The target was a bacterial NYN domain-containing protein.

Target sequence: MAVRQLVIVDADTVAGWRRSTPSLAQLWSAVEDLRTAEPDVTVAVIADASLKWALTAEERDAVDEAVGAGRMLFPPAGCEGGHVAFIAEVVRRAEEQGRSPVVITDQAVPQARICRVRREGDRWAFDLSEAKVTKVTRAAPQHRRRRGKADQDS

Starting binder: VKTPREAVEEAARTERSLTTREVFRLAPDLLITAILSGDMDILRGAIRVIDAMGREVERRARQ

Structure prediction before any mutation:
Amino acid sequence: MAVRQLVIVDADTVAGWRRSTPSLAQLWSAVEDLRTAEPDVTVAVIADASLKWALTAEERDAVDEAVGAGRMLFPPAGCEGGHVAFIAEVVRRAEEQGRSPVVITDQAVPQARICRVRREGDRWAFDLSEAKVTKVTRAAPQHRRRRGKADQDS
Amino acid sequence: VKTPREAVEEAARTERSLTTREVFRLAPDLLITAILSGDMDILRGAIRVIDAMGREVERRARQ
């Protein structure tokens, strides 16, 4: 069984890239360009619940169809930290399974290999080999004693 | 040890009985399990179960 590269697409980043209102068509255009450029990767498209209500009524119907077809996922409602936190958990668990996913996002995702969205001419470009680990990792040195002390104040 | 299919099927059977904490813990595990299976039907099933879990959590919050 071949281990395929996992690419997690932050739908909010892509649908909203350089836009005042998100576009589902823009999201799918970018996903299609990704699949064309990287035909052997596994693509998981993860969106925040708020994206759906920012779309048109026709787009909301298309989102429901995409979820039913396994093309798109919303984290469980009420997830602390929203879809970015959910993506971080997915990355952590993928790494526990020996995978090293790349996340296409403009957000800081702890420990994740980040690939930013850009265009080259009229195509979306993804340099998966150039993905970099999120800088927030520097914030976890020796005194990350949270659990032992910090079962904490909450 | 459960297969990916069995994990999705069990999650589907129990989705309405999971606590909110259990939902948040299980959803990422279920997604990764389904992704690693390489089977699109299993992945689609997992996504549907995660969606249903989220709707149940939301429904409880309204009550």

Every structure and outcome here was computed rather than measured, so the effects are plausible but unverified predictions.

We began with the swap I32L, in the binder's second helix, where isoleucine lay against the target's V90 and A94. Introducing it increased the predicted affinity, and the variant became the parent, the design on which the next step was built. Leucine touched R93 and A94, while the binder's L36 let go of Q97. Branching farther from the backbone may have suited this helical surface, though the contacts offered no clear reason.

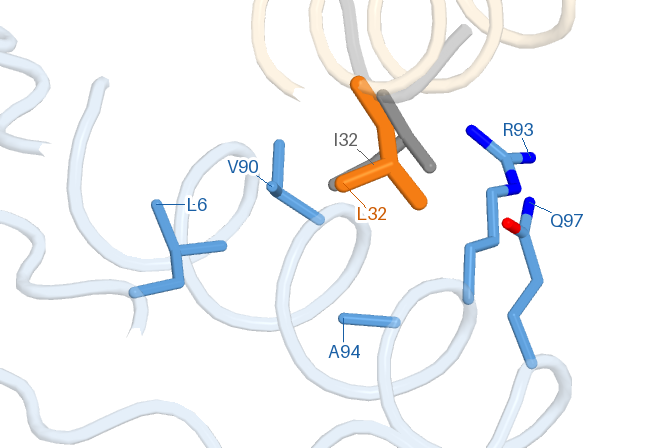
I32L near the target's V90, R93 and A94, with the old side chain gray, the new one orange and target residues blue. In every panel, a dashed line is a polar contact in that particular model; the text goes by what most predictions agree on, which may be fewer bonds.

Next came R44H, in the binder's third helix, where arginine rested on the target's A69. This was likely a setback, and we kept the parent. Histidine met G70 instead; perhaps its short, stiff side chain followed that loop less easily.

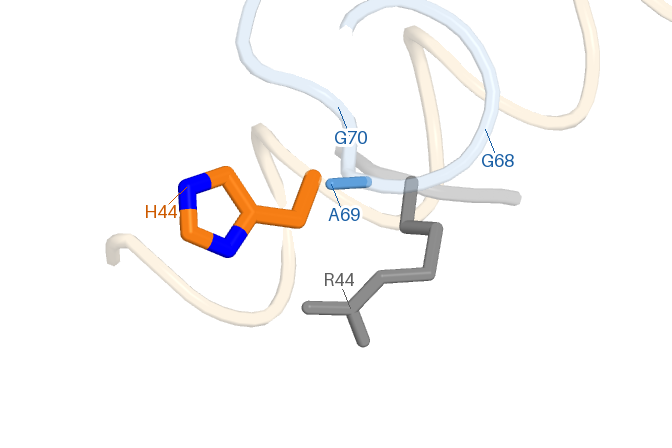
R44H beside the target's G68, A69 and G70.

Then we had P28M/L31F/R44L. Proline sat on the target's F86, E89 and R93, leucine on L73 and F86, and arginine on A69. The variant was predicted to bind far less strongly than the parent, and the model could not place it reliably. Enlarging both residues facing F86 may have caused crowding, but no single swap could be blamed.

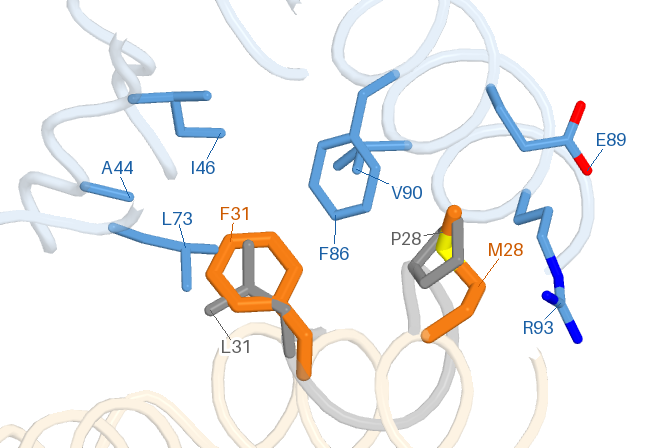
L31F and P28M near the target's L73, F86, E89 and R93.

P28Y changed only that proline, with its footing on F86, E89 and R93. Incorporating it reduced the computed affinity. Tyrosine reached the target's P76 and C79 as well as F86 and E89, but the binder shifted, and its V23 and F24 came off P76. The big ring apparently fitted only by moving its neighbours.

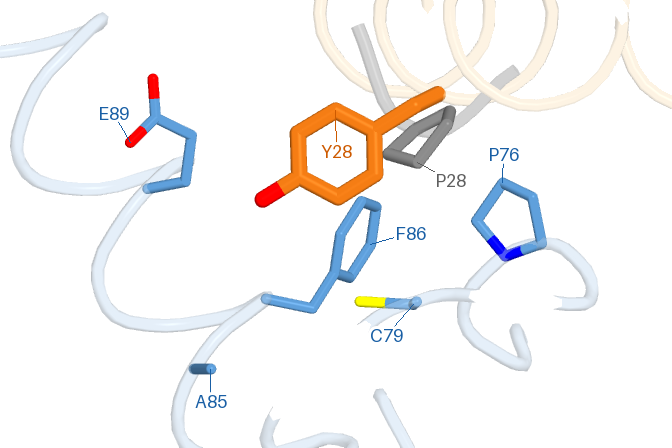
P28Y near the target's P76, C79, F86 and E89, with the old binder laid onto the new pose.

With L32F we returned to the leucine lying on the target's R93 and A94. This variant gave a large predicted loss. Phenylalanine kept those partners and added Q97, so the contacts alone did not explain the drop. A rigid ring was possibly too bulky there.

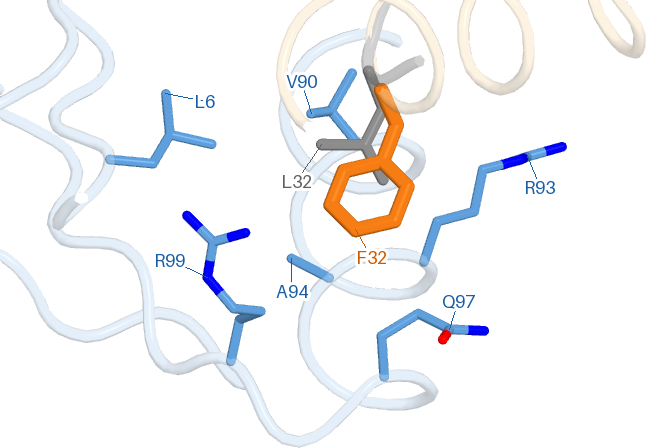
L32F among the target's V90, R93, A94 and Q97.

The next step was I35M/L36E/M40E. Isoleucine touched the target's strand residues L6, T42 and A44, leucine leaned on R99, and methionine had no steady partner. Per the model, binding moved upward, and this became the parent. M35 extended to the target's I8, while E36 and E40 formed salt bridges with its R99 and R35, respectively. Longer reach and complementary charge could both have helped, although the binder's L31 lost F86.

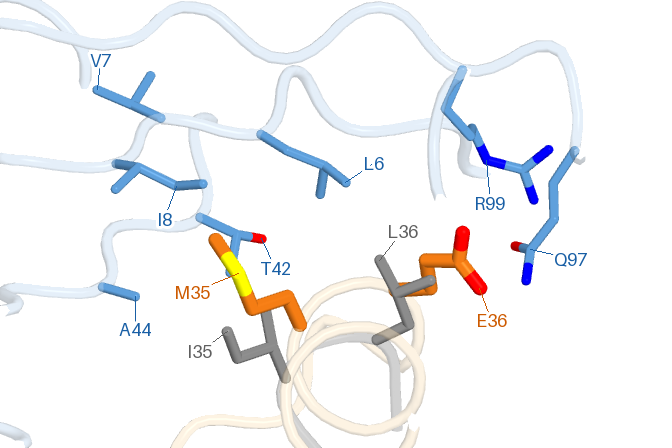
I35M and L36E near the target's L6, I8, T42, A44 and R99.

On that background came R25S/E40N/L43M. R25 made a backbone hydrogen bond to the target's R93, E40 paired with R35, and L43 grazed T42 and V43. Introducing the trio left predicted affinity about unchanged, so the parent stayed. Serine preserved the hydrogen bond, asparagine gave up the salt bridge, and methionine settled on the target's A44. Either each effect was small or they cancelled.

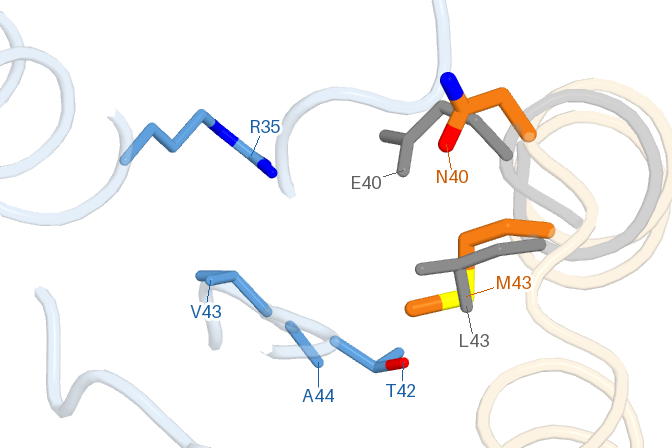
L43M and E40N near the target's R35, T42, V43 and A44.

M35I put isoleucine back where methionine spanned the target's L6, I8, T42 and A44. It was likely a major setback. Isoleucine missed I8 and A44, and the binder's F24 moved from the P76 loop toward F86 and E89. Here position 35 was tested alone, and the result suggested that a long, flexible side chain mattered against these strands.

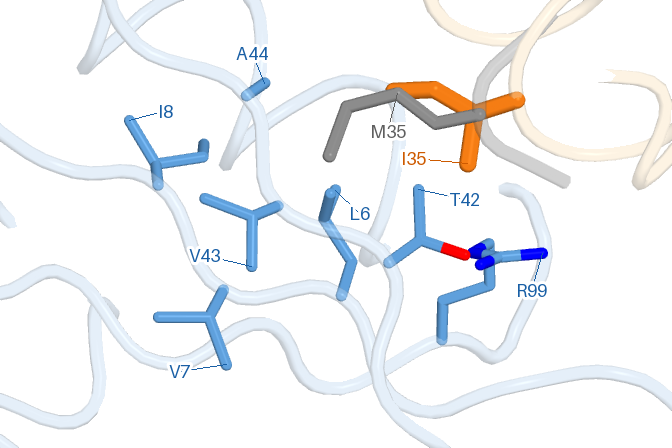
M35I facing the target's L6, I8, T42 and A44.

R25W replaced the arginine whose backbone bonded to the target's R93. The variant was expected to bind about as strongly as the parent, which we retained. The bond survived, as one might expect when the main chain does the work.

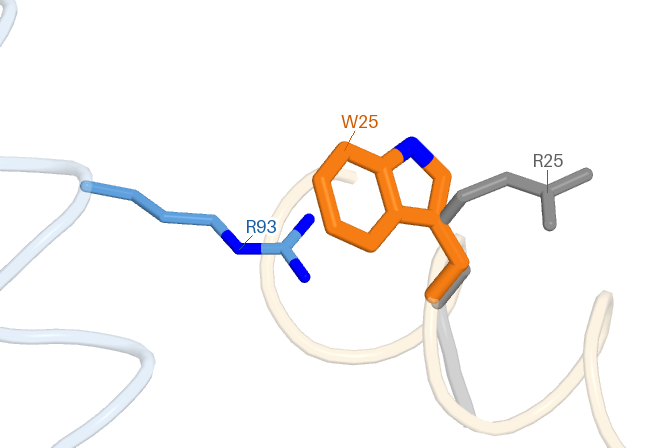
R25W beside the target's R93.

E40D shortened the glutamate paired with the target's R35. Incorporating it did not appreciably alter modelled affinity, and it was set aside. Aspartate only brushed R35, while the binder's M35 gained a backbone hydrogen bond to T42. Taken with the earlier asparagine, this suggested that the salt bridge was dispensable.

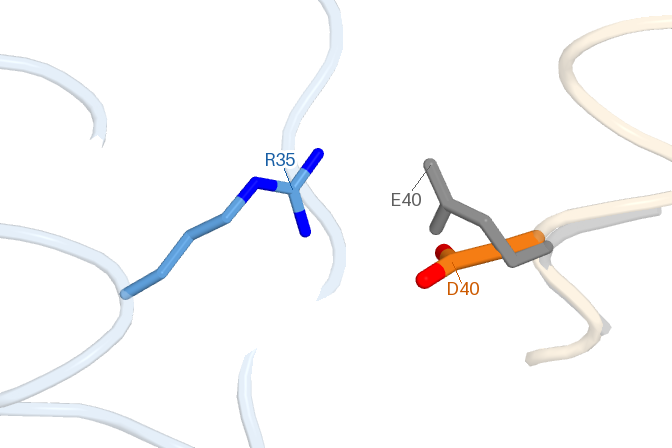
E40D beside the target's R35.

Now consider P28S/M35F/R44Y. Proline covered the target's F86, E89, V90 and R93, methionine lay along the strands, and arginine touched G70 and R71. The predicted result was a large loss. Serine lost R93, phenylalanine lost I8 and A44, and tyrosine kept arginine's partners. The binder's F24 left P76, and R25 lost its hydrogen bond. Removing methionine was a plausible culprit, though not an isolated one.

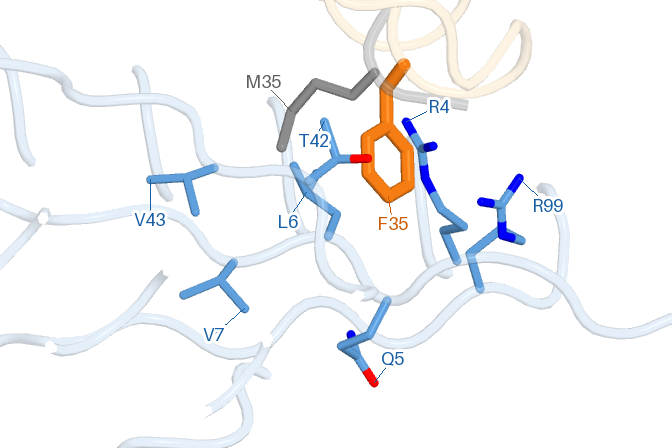
M35F near the target's L6, V7, T42 and V43.

P28A/R44K/G54A changed that same proline and arginine, plus a third-helix glycine skimming the target's P76 and A77. Per the model, binding moved neither up nor down to any real degree, and the parent stood. A28 held F86 and E89, K44 held G70, and A54 met P76. A small residue at 28 thus seemed tolerable. F24 left P76 here too, so that movement alone could not account for the losses elsewhere.

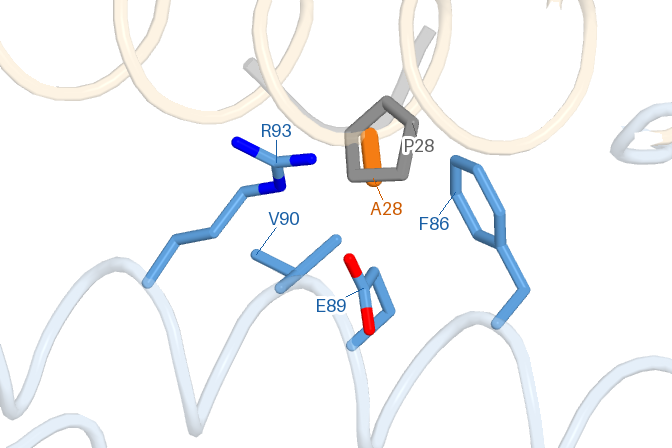
P28A facing the target's F86, E89, V90 and R93.

R48K concerned a third-helix arginine lying over the target's G68 and A69. Introducing lysine left the computed affinity essentially unchanged, and we did not keep it. It retained those contacts and added G70, so either long, basic side chain apparently served.

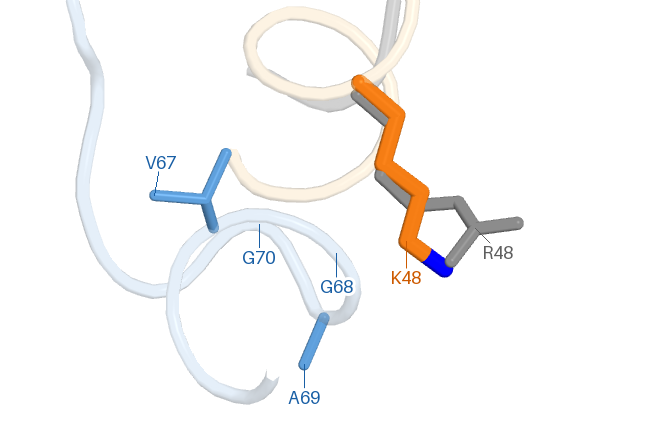
R48K over the target's G68, A69 and G70.

Then came P28M/G38S/D51L. Proline occupied its site by the target's F86, the loop glycine lightly touched R4 and T42, and aspartate rested on V67. The combination was likely a severe setback. Methionine and leucine kept their predecessors' partners, and serine added a hydrogen bond to T42, while the binder's F24 again left the P76 loop. The contacts gave no clear cause, though bulk at 28 or losing a flexible glycine might have strained the fit.

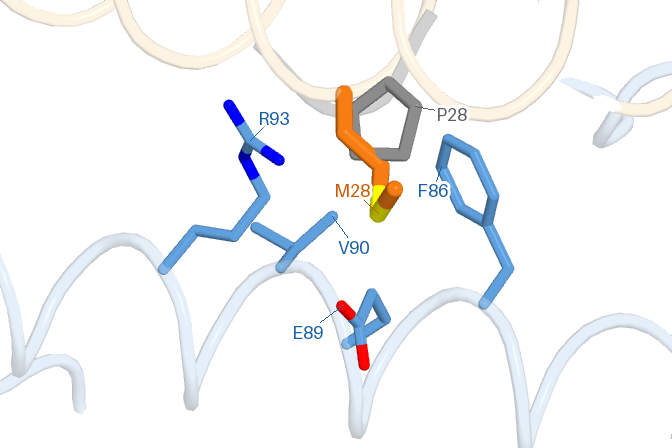
P28M against the target's F86, E89, V90 and R93.

P28T/L32K/M35F altered the proline by the target's F86, the leucine on R93 and A94, and the methionine on the strands. This variant was predicted to bind much more weakly than the parent. Yet threonine hydrogen-bonded to R93, lysine added Q97, and phenylalanine spread to V7 and V43. Extra contacts evidently did not guarantee a better fit. A positive charge beside R93, or a ring replacing methionine, may have been costly.

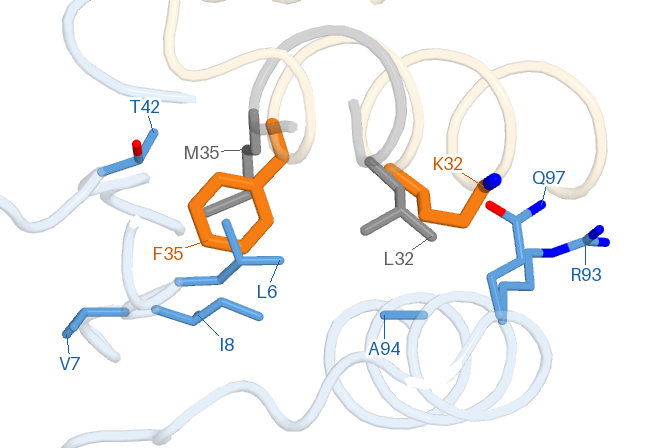
M35F and L32K near the target's L6, I8, T42, R93 and A94.

In R25V/D29I/L32I, all the old residues met the target's R93: arginine through its backbone, aspartate through a salt bridge, and leucine alongside A94. Incorporating these swaps hardly altered predicted affinity, so the parent remained. The hydrogen bond and salt bridge disappeared, but I29 still touched R93, I32 took up V90, and so did the binder's L31. Nonpolar contact may have compensated.

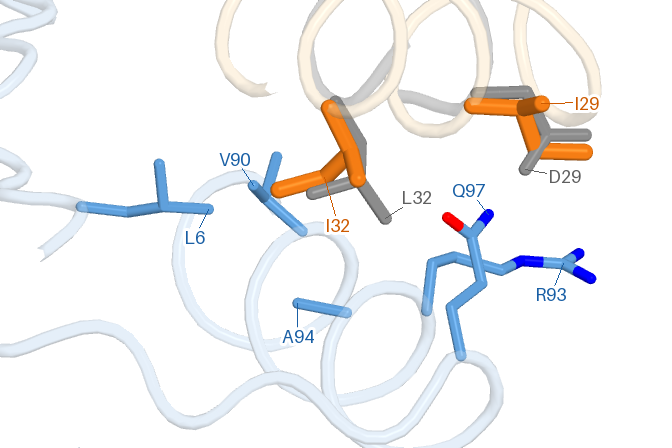
L32I and D29I near the target's V90, R93 and A94.

R25L/D51N/V57L involved the arginine bonded to the target's R93, the aspartate on V67, and a third-helix valine just brushing A77. The variant gave a predicted gain and became the parent. L25 kept the backbone bond, and L57 stayed peripheral. N51 still touched V67 and now hydrogen-bonded to the backbone of the target's M72 and F74. An amide can both donate and accept hydrogen bonds, which made asparagine the likeliest contributor, although it was never tested alone.

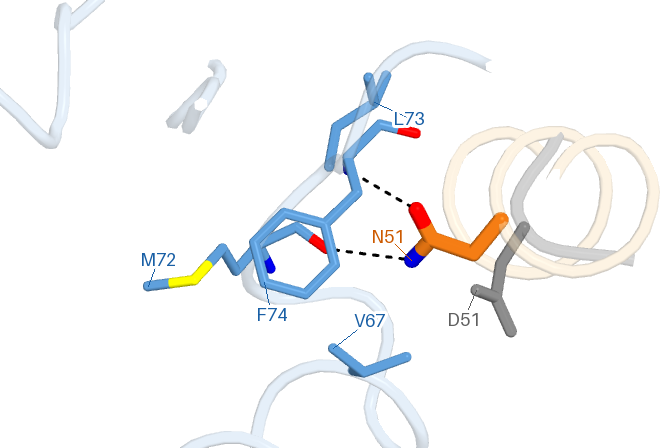
D51N near the target's V67, M72, L73 and F74.

L25I/P28S/G54L changed the leucine bonded to the target's R93, the proline by F86, and the glycine grazing P76. Per the model, binding moved downward. Isoleucine touched R93 without the hydrogen bond, serine lost F86, and L54 reached P75 and P76. Those additions may not have repaid the weaker hold on the target's helix.

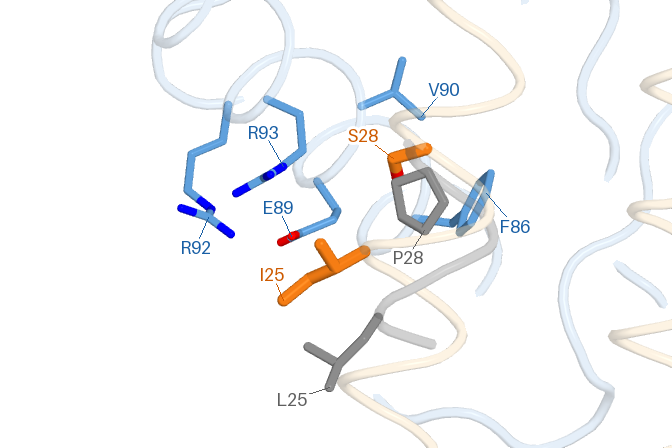
P28S and L25I near the target's F86, E89, V90 and R93.

In A27K/R44Q/I47D, alanine had been against the target's F86, arginine on G70 close to the like-charged R71, and isoleucine on G70 and L73. Introducing these swaps sharply decreased predicted affinity, and no trustworthy binding arrangement emerged. Placing charges against the nonpolar F86 and L73 was a likely reason, though the effects could not be separated.

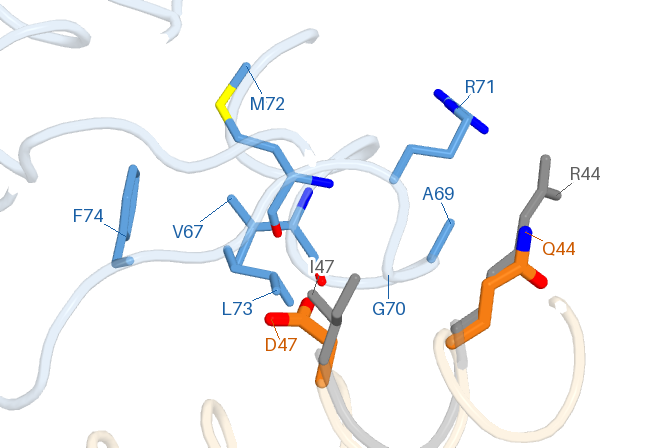
I47D and R44Q near the target's G70, R71 and L73.

The best design therefore carried R25L/I32L/I35M/L36E/M40E/D51N/V57L. It had a confidently modelled interface and was predicted to bind far better than the start.

Final binder: VKTPREAVEEAARTERSLTTREVFLLAPDLLLTAMESGDEDILRGAIRVINAMGRELERRARQ

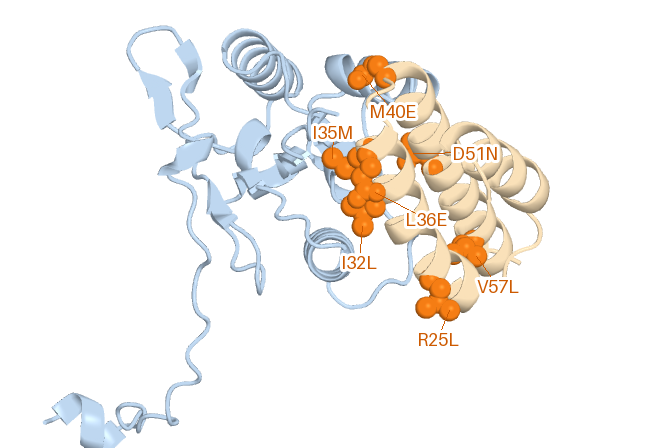
The final complex, with the target pale blue, the binder pale orange and side chains that differ from the start as orange spheres.

So what did this target want? The predictions favored a largely nonpolar binder face with carefully sized side chains: flexible methionine at 35 against the target's L6, T42 and A44; leucine at 32, with isoleucine a possible alternative, by V90, R93 and A94; and compact proline, or perhaps alanine, at 28 against F86. The binder's A27, L31 and I47 covered the target's F86 and L73, and changed only in combinations that fared badly.

Around that core, the predictions favored asparagine at 51 for the target's exposed backbone, glutamate at 36 opposite R99, and arginine or lysine at 44 and 48, though much of that evidence came from combined swaps. Binder positions 25 and 40 were forgiving. The things to avoid were aromatic rings at 28 and 32, isoleucine at 35 and histidine at 44, and probably also phenylalanine at 35 and charges on the nonpolar face.